# Nanobody design against a Streptomyces ricin B lectin domain-containing protein

Target sequence: MAPIIPDGDYWIRNAAFEDLYVDLSGNSTAPNTPICGWELHKGANQKWHVTTTNGVNQYVIKSAAGDAFISQSDIRIYPPQIAGQPVPLQWSIEPVGENLFRIAFVYANGVITLPSNRKGTQLNLEEWIGERNQKWLFESA

Starting nanobody, numbered sequentially along the chain: QVQLQESGGGLVQPGGSLRLSCAASGSISSFNMLGWYRQPPGKQREWVATIFSNDAPFYADSVKGRFAISRDNAKNTVYLQMNDLKPEDTAVYYCNARKGIASSWGQGTQVTVSS

The predicted pose of the binder on its target:
Amino acid sequence: MAPIIPDGDYWIRNAAFEDLYVDLSGNSTAPNTPICGWELHKGANQKWHVTTTNGVNQYVIKSAAGDAFISQSDIRIYPPQIAGQPVPLQWSIEPVGENLFRIAFVYANGVITLPSNRKGTQLNLEEWIGERNQKWLFESA
Amino acid sequence: QVQLQESGGGLVQPGGSLRLSCAASGSISSFNMLGWYRQPPGKQREWVATIFSNDAPFYADSVKGRFAISRDNAKNTVYLQMNDLKPEDTAVYYCNARKGIASSWGQGTQVTVSS
């Protein structure tokens, strides 16, 4: 079977807050750098290398800015926050509508969520409830 | 729980090569992430390379193009081929196998790159 998302480079846009894209804050590859919603400027810190790890629906997502993978912050805050980390983490990317996907943590109940429409709001990991702010579009970069 | 044992470390001149092996006490095919980490003298352990179930490899930028991770499921072994070694590659190298939230570490093998 072909992968759900072809390997490639993407701008990743929130379905609820349609002008906000997944953004590695400050173009920094330092561990625990916040990953936030931000207006598209097409910099390296908004371009994501999406690569399947099982040929179907599991992926690693790496910043074009360097050694920063979409991952979980080590900072102990509930809900868990999304940050760039130097070590890859697997995500399940699953269709949830026409051109809409959720980005789910493989080992626990949680999806990447943009909790607010304020620019610079850090993404977090929340239980799937089907809201549009938990749904994403992958636009070829 | 799997037990991991690294081997293949040693002393090598800059520009040289080494191949590290990580022998597992059981099947490695059930782990979704197999990897290598290293701890340079006086520094924190850092990630080097990871291989996934479809054999997709990922590398830290500092080793990309010089190191190659692979695995042999029949031998329950993970490998790290290290080429064009530099003094900054000096470290204790650790094998890691991850299944879910559980992870197993080897005891490490010393790699020293010195003229």

All structures and mutation effects described here are computed predictions, not measurements.

## 1. p.Ser53Arg

With p.Ser53Arg, the candidate ranks level with the starting design, which remains the running best. In CDR2, the binder's Ser53 hydrogen-bonds to the backbone of target Thr53, whereas arginine finds no stable partner. A backbone hydrogen bond between binder Asn54 and target Thr53 also disappears. Neither bond appears essential.

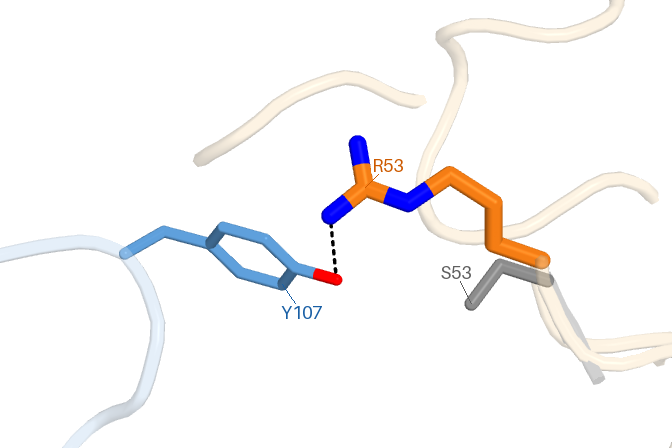
p.Ser53Arg near target Tyr107, with the old binder overlaid on the new pose, the old side chain gray, the new one orange and target residues blue. Each close-up shows one of several predicted models, with close polar atoms joined by dashes; a bond that most other predictions lack is treated as absent in the text.

## 2. p.Met33Ile + p.Asn54Leu + p.Phe58Glu

The combination p.Met33Ile + p.Asn54Leu + p.Phe58Glu underperforms badly in silico and cannot be placed reliably on the target. Binder Met33 only grazes the surface, but leucine cannot make the side-chain hydrogen bonds from binder Asn54 to the backbone of target Thr52 and Thr53. Glutamate puts a charge where binder Phe58 rests against target Thr51, Val60 and Phe69. Either CDR2 mutation could account for the drop.

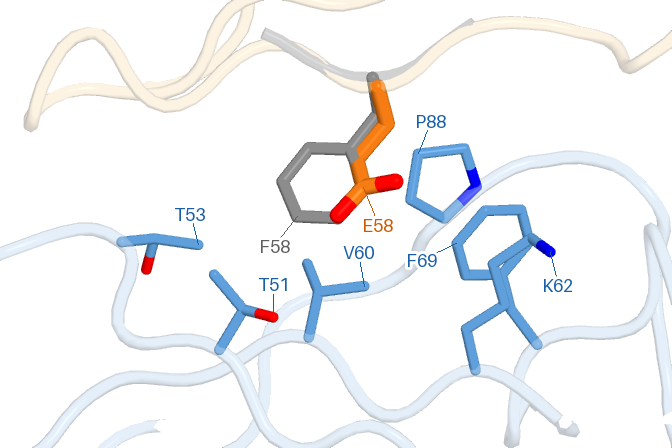
p.Phe58Glu overlaid on the earlier pose, with target Thr51, Val60, Lys62 and Phe69.

## 3. p.Phe52Met

By the model, p.Phe52Met is far less likely to bind. The binder's Phe52, in CDR2, lies against target Thr53, Val60, Pro88 and Gln90, and with methionine no dependable pose emerges. Both side chains are hydrophobic, so the flat, rigid shape of the ring probably matters here.

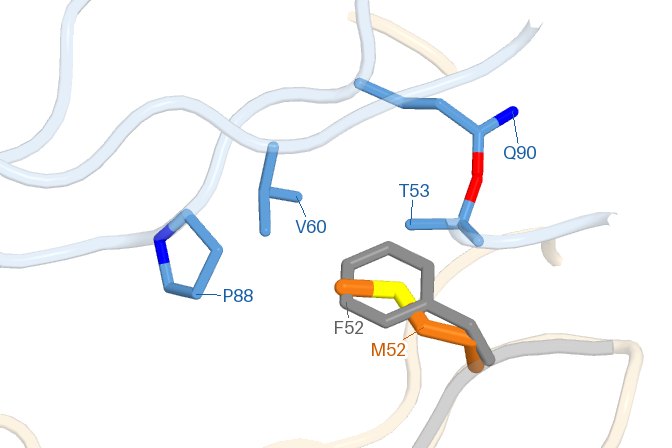
p.Phe52Met with target Thr53, Val60, Pro88 and Gln90.

## 4. p.Gly100His

The CDR3 mutation p.Gly100His leaves the ranking essentially unchanged and is not kept. Histidine settles against target Tyr107, which glycine only brushes, but binder Asn32 loses its hydrogen bond and packing with that same tyrosine. Gain and loss may cancel.

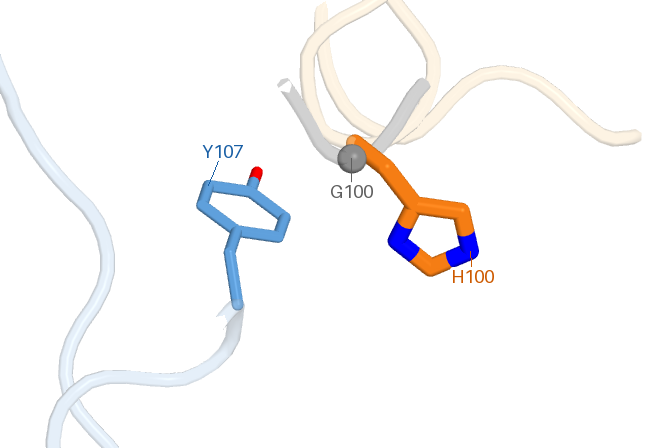
p.Gly100His beside target Tyr107.

## 5. p.Thr50Ile

In silico, p.Thr50Ile performs about as well as the running best and does not replace it. The more hydrophobic isoleucine extends this CDR2 position's contact from target Pro88 to Val87, and the pose shifts. Binder Trp47 and Asn54 gain hydrogen bonds, while the bonds from binder Asn32 to target Tyr107 and from binder Asn54 to the target Thr53 backbone are lost, suggesting an even trade.

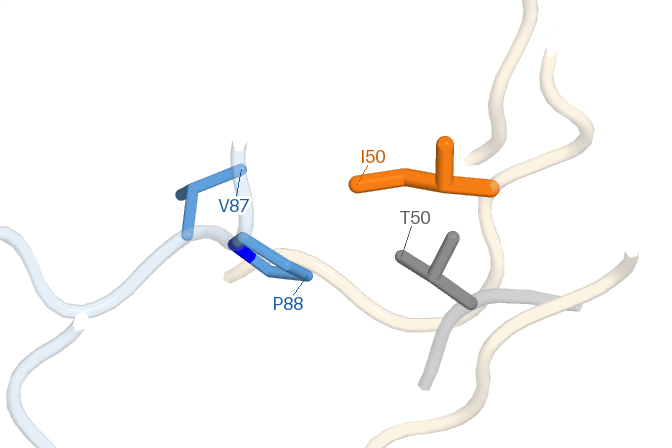
p.Thr50Ile beside target Val87 and Pro88.

## 6. p.Phe52Tyr + p.Asn54His + p.Gly100Arg

Together, p.Phe52Tyr + p.Asn54His + p.Gly100Arg are predicted to destabilize the complex severely, leaving its geometry uncertain. Tyrosine adds a hydroxyl to the binder ring near target Val60 and Pro88, histidine replaces the amide bonded to the target's Thr52 and Thr53 backbone, and arginine adds bulk near target Tyr107. Their effects cannot be separated.

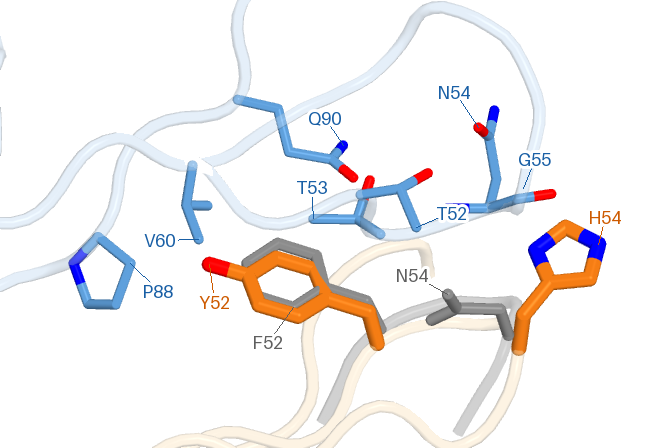
p.Phe52Tyr and p.Asn54His with target Thr52, Thr53, Asn54, Val60, Pro88 and Gln90.

## 7. p.Asn32Ile + p.Phe52Tyr + p.Asn54Asp

The candidate with p.Asn32Ile + p.Phe52Tyr + p.Asn54Asp ranks far worse and has no trustworthy pose. Isoleucine cannot reproduce the hydrogen bonds from binder Asn32, in CDR1, to target Gln90 and Tyr107. Aspartate keeps the shape of binder Asn54 but loses its side-chain donor. The tyrosine shared with candidate 6 is another possible cause.

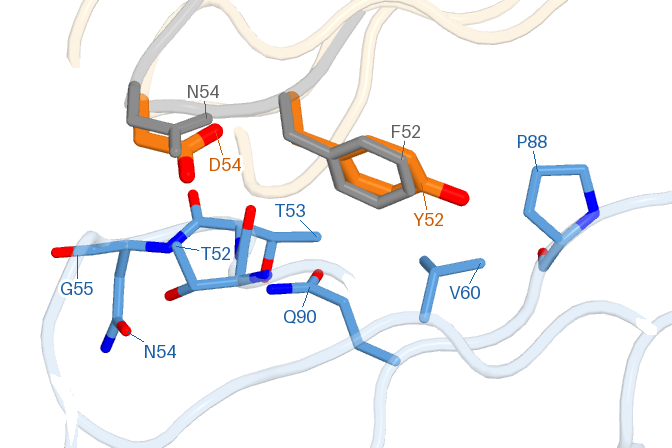
p.Phe52Tyr and p.Asn54Asp overlaid on the earlier pose, with target Thr52, Thr53, Asn54, Val60, Pro88 and Gln90.

## 8. p.Ser30Glu + p.Ala56Ser + p.Gly100Tyr

Carrying p.Ser30Glu + p.Ala56Ser + p.Gly100Tyr, the nanobody outperforms the start in silico and becomes the running best. Binder Ser56 brings a hydroxyl that alanine lacks, hydrogen-bonding to the side chain and backbone of target Asn54 and touching Thr53. Binder Tyr100 leans on target Tyr107, while binder position 30 has no lasting contact before or after. Binder Phe52 also trades target Thr53 for Leu89. Ser56 and Tyr100 are both plausible contributors, though neither is isolated.

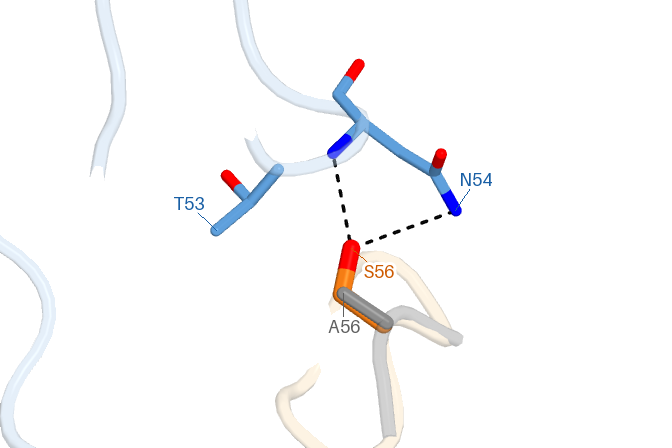
p.Ala56Ser with target Thr53 and Asn54, the old binder overlaid on the new pose.

## 9. p.Met33Ser + p.Arg98Lys + p.Ser103Gln

Adding p.Met33Ser + p.Arg98Lys + p.Ser103Gln is predicted to stabilize the complex, and all are carried forward. Binder Lys98, in CDR3, meets target Leu89 where arginine has no steady partner. Binder Ser33 and Gln103 only skim target Leu89 and Asp74, respectively.

The pose also shifts. Binder Asn32 leaves target Tyr107 for Phe105 and bonds to the Gln90 backbone, while binder Tyr100 now lies among target Phe105, Ala108, Gly110 and Leu125. This reseating may matter more than the mutated residues' own contacts.

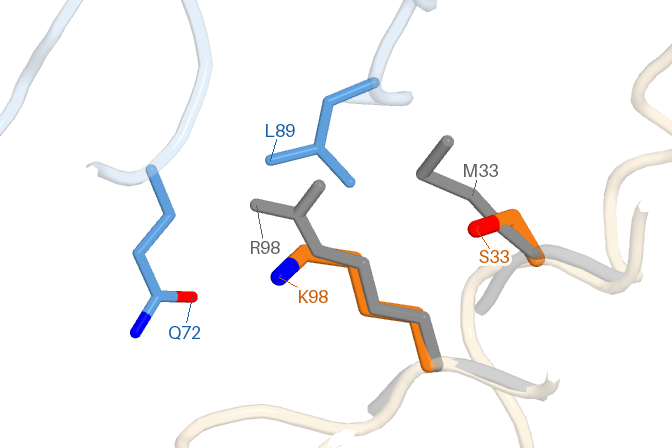
p.Arg98Lys and p.Met33Ser with target Gln72 and Leu89, the old binder overlaid on the new pose.

## 10. p.Phe31Leu + p.Phe52Ile + p.Tyr100Ser

The model makes p.Phe31Leu + p.Phe52Ile + p.Tyr100Ser much less likely to bind and settles on no clear pose. Binder Phe31 is peripheral, just reaching target Tyr107. The other mutations remove well-seated binder rings, Phe52 from the target's Val60 and Pro88 patch and Tyr100 from its Phe105 and Leu125 patch. Neither branched isoleucine nor small serine is likely to cover the same surface.

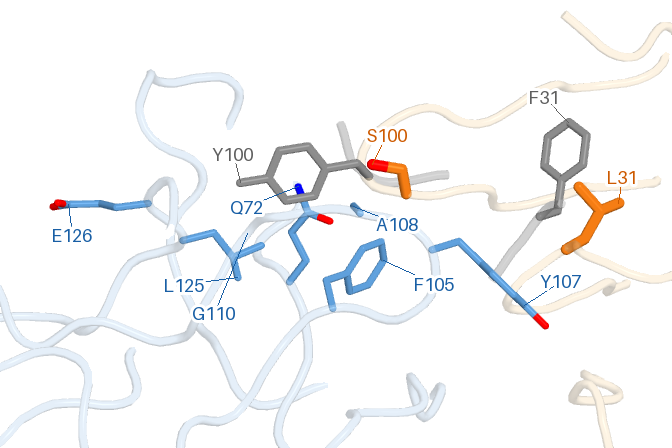
p.Tyr100Ser and p.Phe31Leu with target Gln72, Phe105, Tyr107, Ala108, Gly110 and Leu125.

## 11. p.Asn32Asp + p.Ser53Gly + p.Phe58Leu

A steep fall in rank follows p.Asn32Asp + p.Ser53Gly + p.Phe58Leu. Binder Asp32 turns from target Phe105 to Tyr107, which binder position 53 no longer touches as glycine. Binder Leu58 reaches target Phe69 instead of Thr53, Val60 and Pro88. As the pose shifts, the binder's framework Trp47 slides from target Val87 and Pro88 toward Lys62, Asp67 and Phe69. Lost cover over target Pro88 may be part of the cost.

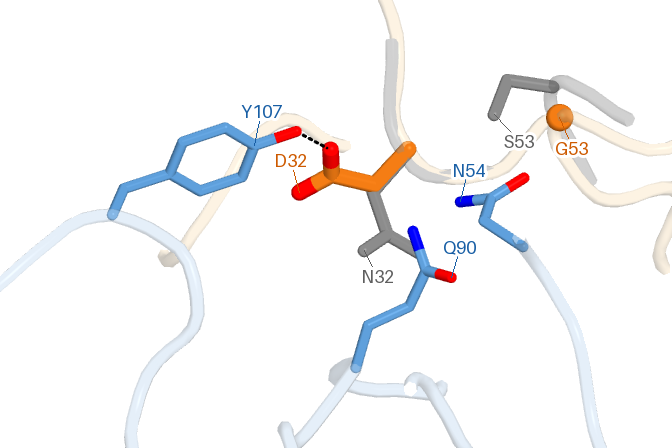
p.Asn32Asp and p.Ser53Gly with target Asn54, Gln90 and Tyr107, the old binder overlaid on the new pose.

## 12. p.Ser29Gln + p.Ser33Asp + p.Lys99Tyr

In silico, p.Ser29Gln + p.Ser33Asp + p.Lys99Tyr underperforms by a wide margin. These binder positions make marginal contact at most, before or after, so direct contacts explain little. Nearby, binder Asn32 and Tyr100 lose their hydrogen bonds to target Gln90 and Gln72, respectively, and binder Lys98 leaves target Leu89. The charge of binder Asp33 may sit poorly beside nonpolar target Pro88 and Leu89.

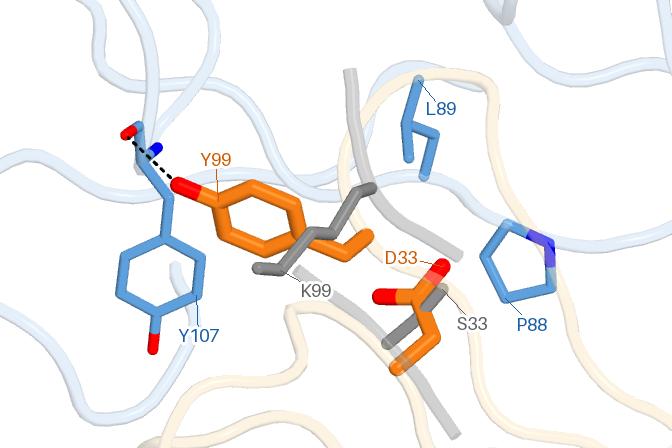
p.Ser33Asp and p.Lys99Tyr with target Pro88, Leu89 and Tyr107.

## 13. p.Asp55Asn + p.Lys98Glu + p.Tyr100Ala

The set p.Asp55Asn + p.Lys98Glu + p.Tyr100Ala ranks worse than the running best. Binder position 55 stays at the fringe of target Asn54, and binder Glu98 exchanges contact with target Leu89 for a hydrogen bond to Gln72. Binder Ala100 keeps its backbone bond to target Gln72 but vacates the Phe105 and Leu125 patch, and binder Asn32 loses its hold on target Gln90 and Phe105. The added bond apparently does not offset these losses.

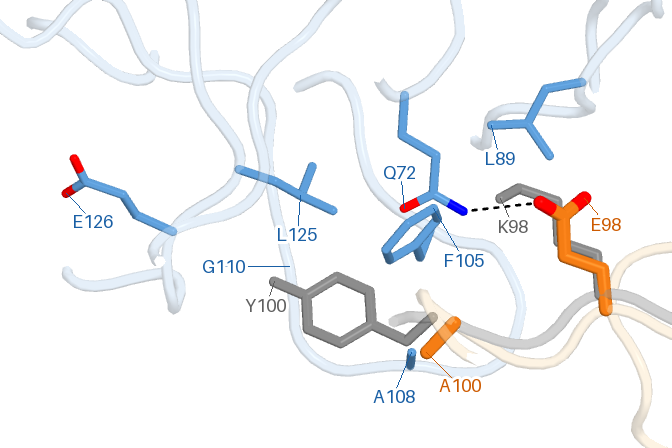
p.Tyr100Ala and p.Lys98Glu with target Gln72, Leu89, Phe105, Ala108, Gly110 and Leu125.

## 14. p.Ser33Val + p.Phe52Gln + p.Gln103Pro

Strong destabilization is predicted for p.Ser33Val + p.Phe52Gln + p.Gln103Pro. Binder Val33 remains marginal, and binder Pro103 rests against target Asp74. Binder Gln52 bonds to the backbone of target Gln90 but gives up the ring's contacts with Thr53, Val60 and Pro88. The pose shifts, drawing CDR2 toward target Val106. A polar amide seems a poor substitute for the ring, although it is not tested alone.

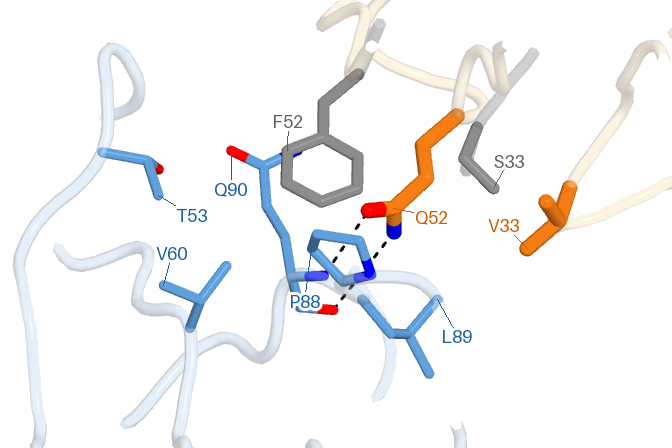
p.Phe52Gln and p.Ser33Val with target Thr53, Val60, Pro88, Leu89 and Gln90.

## 15. p.Asn54Ser + p.Pro57Lys + p.Tyr100Asn

With p.Asn54Ser + p.Pro57Lys + p.Tyr100Asn, modelled binding becomes far less likely. In the running best, binder Asn54 hydrogen-bonds to target Thr53, Asn54, Gln58 and Gln90, whereas the shorter serine holds only Thr53. Binder Ser56 also loses its bonds to target Asn54. Binder position 57 has no steady contact either way, and binder Asn100 keeps none of the tyrosine's contacts. Both the polar network and the aromatic patch suffer, so either could be responsible.

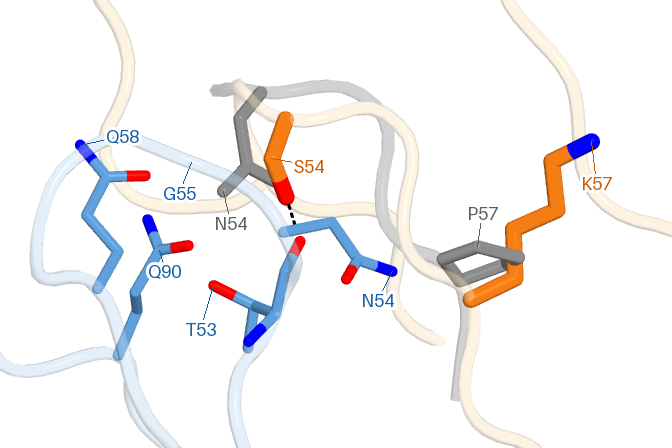
p.Asn54Ser and p.Pro57Lys with target Thr53, Asn54, Gly55, Gln58 and Gln90.

## 16. p.Ile101Gly

By the model, p.Ile101Gly is more likely to bind, and it becomes the running best. Binder Ile101 only brushes target Gln72 and Pro80, while glycine hydrogen-bonds to Gln72 through its backbone. The backbone of binder Lys99 does so too, replacing that of Tyr100. Binder Asn32 closes onto target Leu89 and Gln90, and binder Lys98 leaves Leu89. Glycine's small size and flexibility probably let the CDR3 main chain fit more closely around target Gln72.

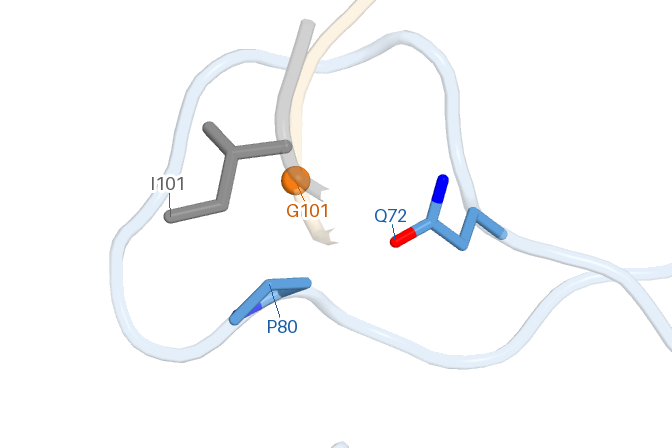
p.Ile101Gly beside target Gln72 and Pro80.

## 17. p.Asn54Arg

On its own, p.Asn54Arg ranks far worse. The binder's arginine touches target Asn54 but loses the hydrogen bonds to that residue and to target Thr53, Gln58 and Gln90. The pose shifts, binder Asn32 releases the target Gln90 backbone, and binder Lys64 nears the like charge of target Lys62. This site appears to need a compact amide that can both donate and accept hydrogen bonds.

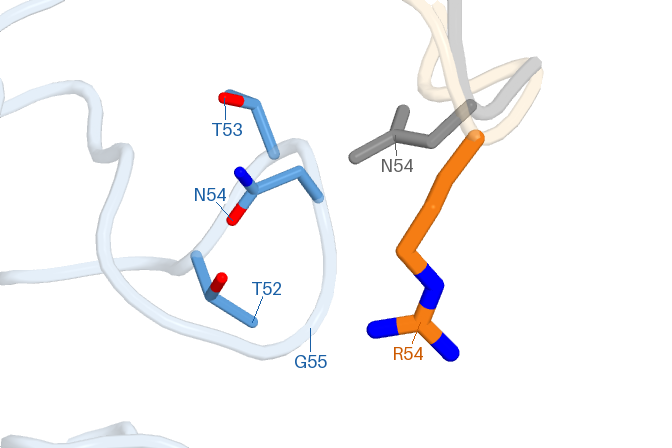
p.Asn54Arg with target Thr52, Thr53, Asn54 and Gly55, the old binder overlaid on the new pose.

## 18. p.Phe52Tyr

Alone, p.Phe52Tyr underperforms sharply in silico, with no reliable placement on the target. Binder Phe52 nestles among target Thr53, Val60, Pro88, Leu89 and Gln90, and the added hydroxyl presumably lacks room or a bonding partner there. This mutation may therefore be enough to explain candidates 6 and 7.

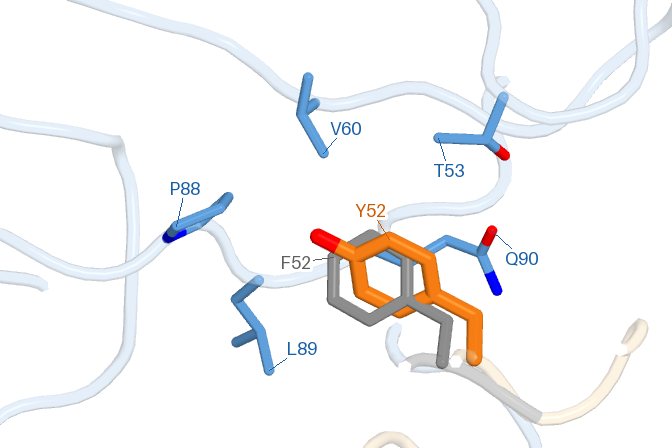
p.Phe52Tyr with target Thr53, Val60, Pro88, Leu89 and Gln90.

## Final design

Candidate 16 is the overall best, ranking far better than the start with a confidently predicted interface. It carries p.Ser30Glu + p.Met33Ser + p.Ala56Ser + p.Arg98Lys + p.Gly100Tyr + p.Ile101Gly + p.Ser103Gln.

Final sequence: QVQLQESGGGLVQPGGSLRLSCAASGSISEFNSLGWYRQPPGKQREWVATIFSNDSPFYADSVKGRFAISRDNAKNTVYLQMNDLKPEDTAVYYCNAKKYGAQSWGQGTQVTVSS

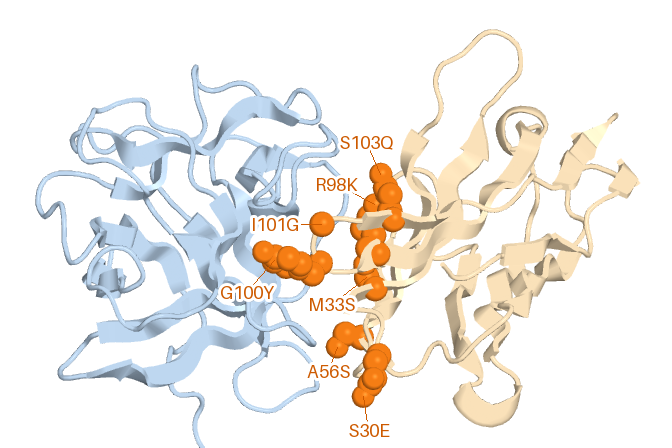
The final complex, with the target pale blue, the binder pale orange and side chains differing from the start as orange spheres.

## What the target wants from a binder

The predictions favor aromatic cover over the target's Val60 and Pro88 region, supplied by binder Trp47, Phe52 and Phe58. Position 52 most clearly needs phenylalanine, since even methionine or tyrosine alone ranks far worse. Beside it, compact polar side chains suit the target's loop: binder Asn54 bonds to target Thr53, Gln58 and Gln90, and binder Ser56 to target Asn54. In CDR1, binder Asn32 holds the target Gln90 backbone.

In CDR3, the predictions favor tyrosine at binder position 100, against target Pro80, Phe105 and Leu125, and glycine at 101, whose backbone bonds to target Gln72. The evidence for Gly101 is direct, while that for Asn32, Ser56, Phe58 and Tyr100 comes from combined mutations.

The model argues against replacing binder Phe52 or Asn54 and, less conclusively, against shrinking Phe58 or Tyr100 or placing an acidic side chain beside target Pro88 and Leu89.